The target is 3-deoxy-D-manno-octulosonate 8-phosphate phosphatase (KdsC) from Desulfovibrionaceae: MHAEQVAKDIKVIVLDCDGVLTDGGLYYDSEGNVSKRFNVQDGLGIKVVQKAGIPVAVITGLDSEAVKSRIASLGIDDYFAGFLDKMECLEIIRSKYGVSFEHMAYVGDDWVDLGPMRAVGLPVAVANAQPETKDIALLVTQARGGEGAVREVIRFILKAQGKLEQAMSRWNV

The starting design is a 71-residue minibinder: RRRARYDESRRRLRQLLAEIEREKKGKDADDAALFSDFYAAVRPFLQRPSPTASQLESVISAARSFLRRYR

The site on the target comprises a helix bearing E88, I92, S95 and K96, a strand bearing F80 and A81, and neighboring loops. Target F80, F83 and I92 form a nonpolar patch with charged residues around it. The binder's helix 2 lays F38, A41, V42 and F45 against target I92, while its helix 3 runs past the strand and loops to target K96. All binding outcomes below, like the structures, come from a model rather than from measurement. Each candidate is made from the best design so far, called the parent, and compared with it.

The first candidate carries Q55A and S58N in helix 3 and is predicted to bind worse. Binder Q55 hydrogen-bonds to the backbone of target G82 and rests against F83, whereas alanine only grazes target A81. Binder N58 keeps the serine's backbone hydrogen bond to target A81 and its contact with F80, but loses F83. Binder V42, S54 and E57 also lose contacts, so the interface may loosen more widely. The parent stays.

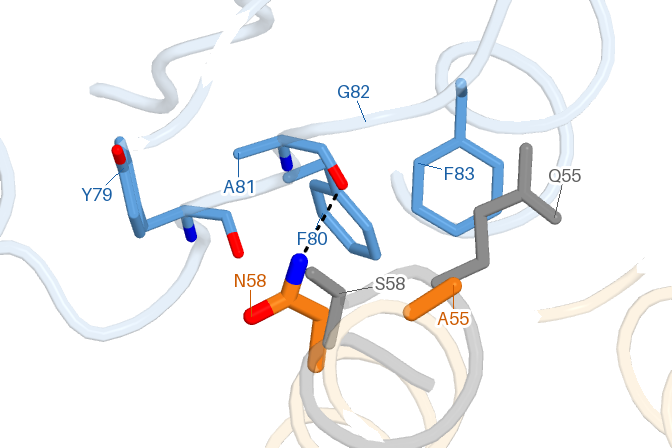
Q55A and S58N near target F80, A81, G82 and F83, with old side chains in gray, new ones in orange and target residues in blue. Throughout, dashed lines are the polar contacts of just the one model drawn; only those that persist from model to model count as bonds in the text.

Pairing F45M in helix 2 with R48A in the following loop is predicted to destabilize the complex greatly. In the parent, F45 lies against target F83, E88 and I92, and R48 forms a salt bridge with target E88. The candidate has no reliably modelled binding position. Losing a broad ring and a charge pair together is a plausible cause, and neither substitution is kept.

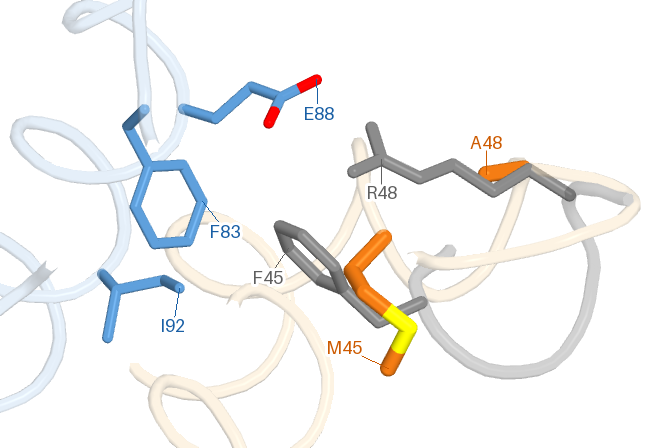
F45M and R48A beside target F83, E88 and I92.

With L34E and A41E in helix 2, the design is predicted to bind far worse, and its placement is uncertain. Binder L34 originally brushes target S95, K96 and G98, while A41 sits against target I92. A carboxylate forced against that isoleucine would probably be costly, although the effects of the two glutamates cannot be separated.

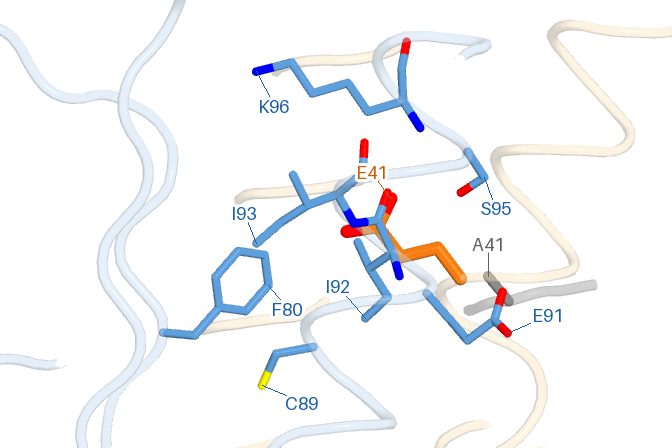
A41E among target residues including E91, I92, S95 and K96.

The helix 3 substitutions A62E and R68N are predicted to destabilize the complex. Binder A62 touches target F80; glutamate adds contact with target I92 and a salt bridge to K96, but also presses against the like-charged D78. Meanwhile, binder N68 gives up the arginine's salt bridge to target D77. Repulsion and the lost pairing may outweigh the added contacts.

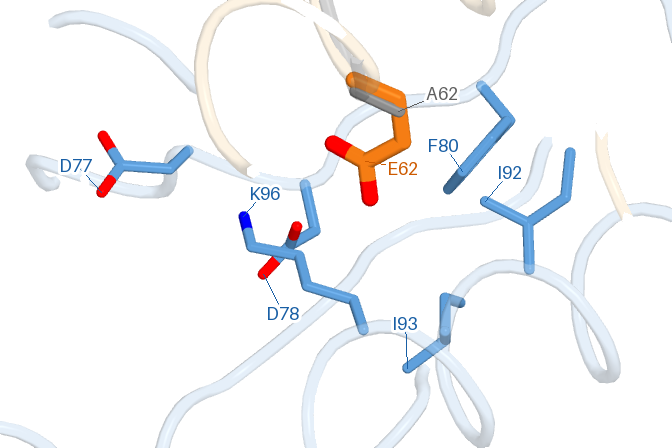
A62E with target D77, D78, F80, I92 and K96.

A candidate combining F38L in helix 2 with S58G in helix 3 is predicted to bind much worse. Binder F38 spans target I92, S95 and K96, and S58 meets target F80, A81 and F83. No dependable arrangement emerges after the change. Leucine offers less surface and glycine tends to weaken helices, so either could be responsible.

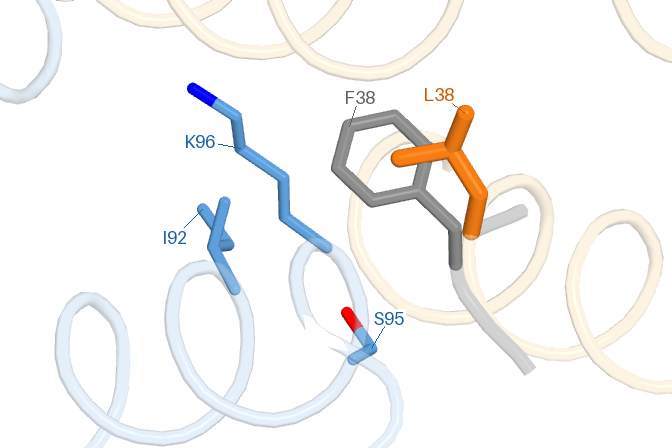
F38L facing target I92, S95 and K96.

When S58N is paired with the loop substitution R48K, the predicted result is a large destabilization. Lysine preserves the salt bridge to target E88, and binder N58 again holds target F80 and A81 while losing F83. Binder F38 and V42 both lose their packing against target I92. Both candidates containing N58 show similar losses, suggesting that the larger side chain shifts the binder, though it is never tested alone.

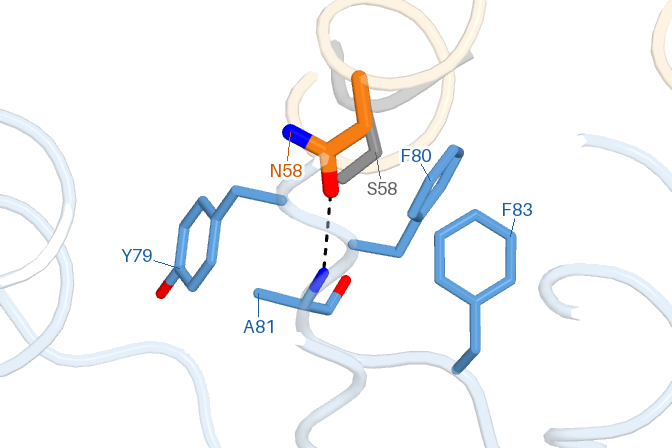
S58N next to target Y79, F80, A81 and F83.

Introducing E57Q and R68M into helix 3 is predicted to make binding far worse. In the parent, E57 pairs with target K68 and R68 with target D77. Neutral side chains cannot form these salt bridges, which may be why the candidate cannot be placed with confidence.

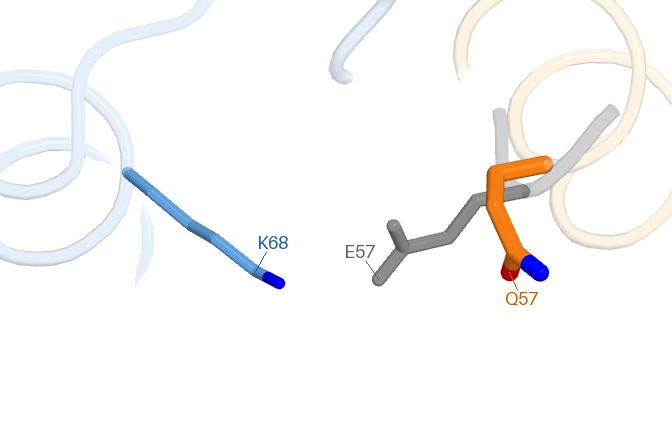
E57Q opposite target K68.

Together, F38W and A62L are predicted to destabilize the complex severely. Both enlarge binder side chains that already touch the target, F38 at the target's helix and A62 at its F80. Crowding is a reasonable inference, but there is no trustworthy model of the new contacts to confirm it.

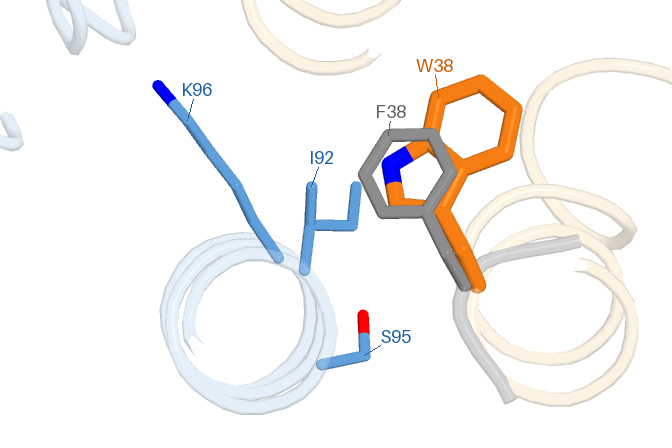
F38W with target I92, S95 and K96.

The next candidate joins A41E to F66M in helix 3 and is predicted to bind far worse, with no well-defined binding position. Binder A41 normally meets target I92, and the F66 ring lies along target K96. This second setback with E41 fits a penalty for charge beside the nonpolar patch, although losing the ring may contribute. The starting design remains the parent.

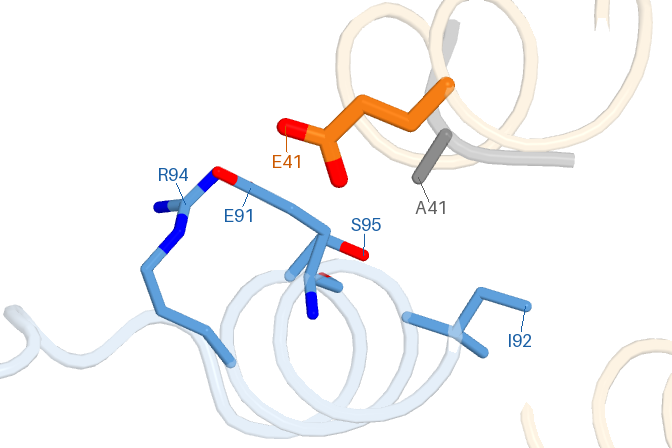
A41E near target E91, I92, R94 and S95.

With D30R and L34I in helix 2, the design is predicted to bind better. Binder position 30 makes no lasting target contact as either aspartate or arginine. Where leucine only skims the end of the target helix, I34 settles against target G98, and binder R69 gains contact with target K96. Closer packing may explain the gain, but a longer-range effect of the charge reversal is also possible. This candidate becomes the parent.

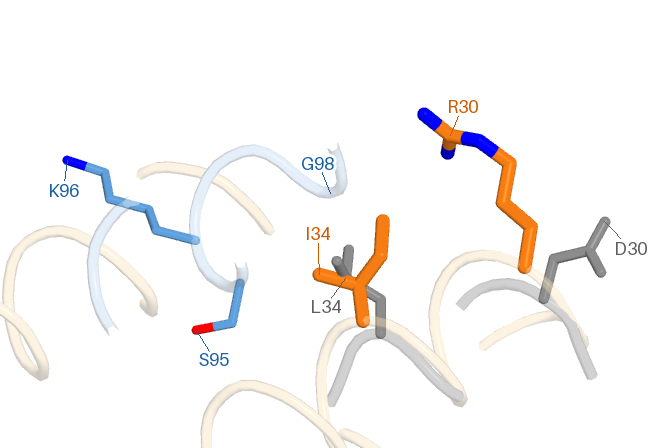
D30R and L34I with target S95, K96 and G98.

On this new parent, V59A and F66Y in helix 3 are predicted to destabilize the complex sharply. Binder V59 lightly touches target F83 and I92, and F66 rests on target K96. Alanine removes nonpolar surface, while tyrosine adds a hydroxyl that needs room and a partner. Either might matter, but the candidate's placement is too uncertain to tell.

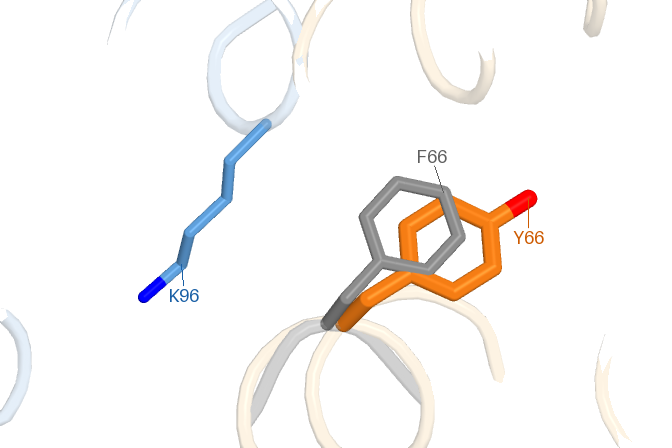
F66Y alongside target K96.

The pair R68K and Y70F, also in helix 3, is predicted to bind worse. Binder R68 has only a marginal contact with target D77 in this parent, and lysine makes no steady one. Phenylalanine lacks the hydroxyl of binder Y70, and the hydrogen bond to the backbone of target K96 disappears. That bond is the clearer loss and may account for the decline.

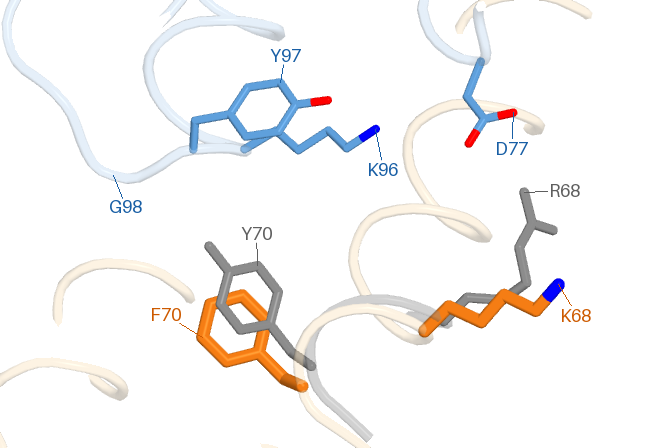
R68K and Y70F near target D77, K96, Y97 and G98.

For F45D in helix 2 with V59Y in helix 3, the prediction is much worse binding. Binder Y59 reaches target F83 and I92 and hydrogen-bonds to E88, the same residues that binder F45 covers in the parent. However, D45 makes no stable contact, and binder F38 loses target S95. The new ring apparently cannot compensate for putting a charge in place of the old one.

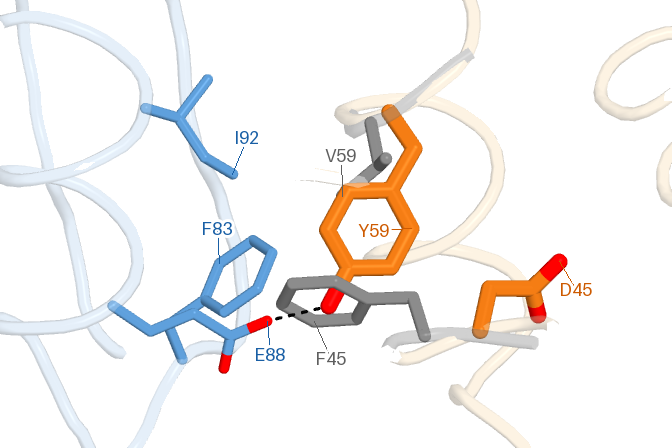
F45D and V59Y around target F83, E88 and I92.

Making F38A and V42T in helix 2 is predicted to destabilize the complex greatly. The broad contact of binder F38 with target I92, S95 and K96 shrinks to a faint touch on S95. Threonine, similar to valine in shape but more polar, scarcely meets target I92. Uncovering that isoleucine is a likely cost, and the parent is retained.

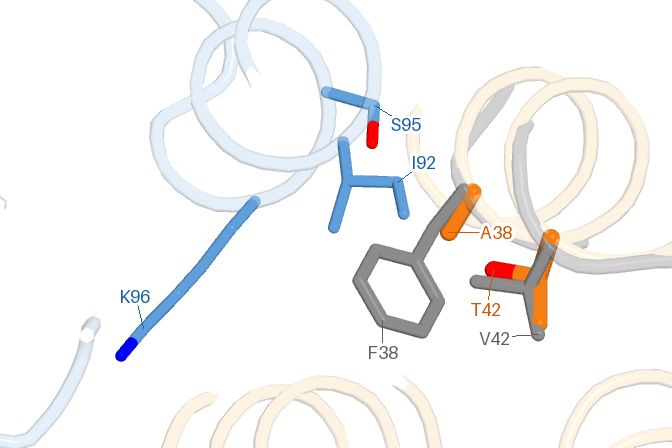
F38A and V42T facing target I92, S95 and K96.

The helix 3 substitutions S54T and A62V are predicted to stabilize the complex. Binder T54 keeps the serine's hydrogen bond and packing with target D63 and adds A81. Binder V62 keeps target F80 and reaches D78 without bringing a negative charge. Elsewhere, binder V59 now packs against target I92 and S65 against target D77, although binder E57 loses its salt bridge and S58 loses target F83. The added packing seems to outweigh these losses, and both substitutions are kept.

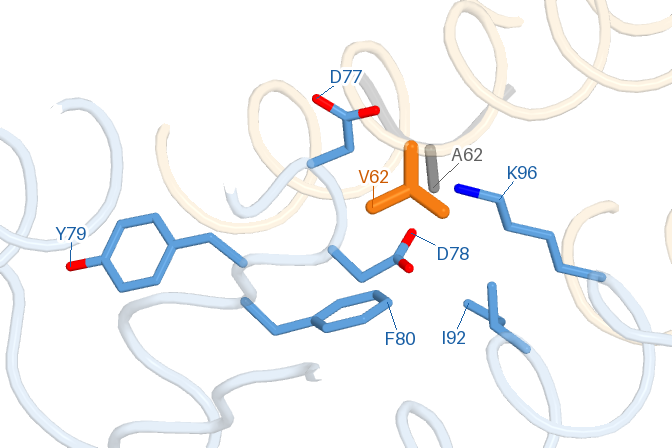
A62V among target D77, D78, F80, I92 and K96.

The best design overall carries D30R, L34I, S54T and A62V, has a confidently modelled interface, and is predicted to bind far better than the start: RRRARYDESRRRLRQLLAEIEREKKGKDARDAAIFSDFYAAVRPFLQRPSPTATQLESVISVARSFLRRYR

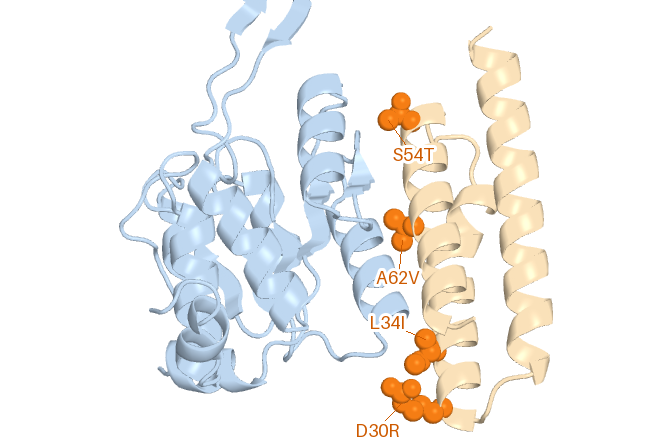
The final complex, with the target in pale blue, the binder in pale orange and the side chains changed from the start as orange spheres.

For this target, the predictions favor a nonpolar face on binder helix 2. Phenylalanines at 38 and 45, alanine at 41 and valine at 42 cover target I92, and isoleucine at 34 meets target G98. On helix 3 they favor compact valines at 59 and 62, against target I92 and F80 respectively, and phenylalanine at 66 along target K96. Hydrogen bonds complete the interface: binder T54 to target D63, S65 to target D77 and K96, and Q55, S58 and Y70 to the target backbone.

The predictions disfavor acidic residues at binder positions 41, 45 and 62, resizing F38, replacing S58 with asparagine or glycine, and removing the Y70 hydroxyl. Neutralizing binder E57 and R68 together is also disfavored, even though their salt bridges do not persist in the final model. Because the substitutions come in pairs, each single-position preference is an inference. Overall, the predictions favor modest gains in packing that leave the aromatic contacts and backbone hydrogen bonds intact.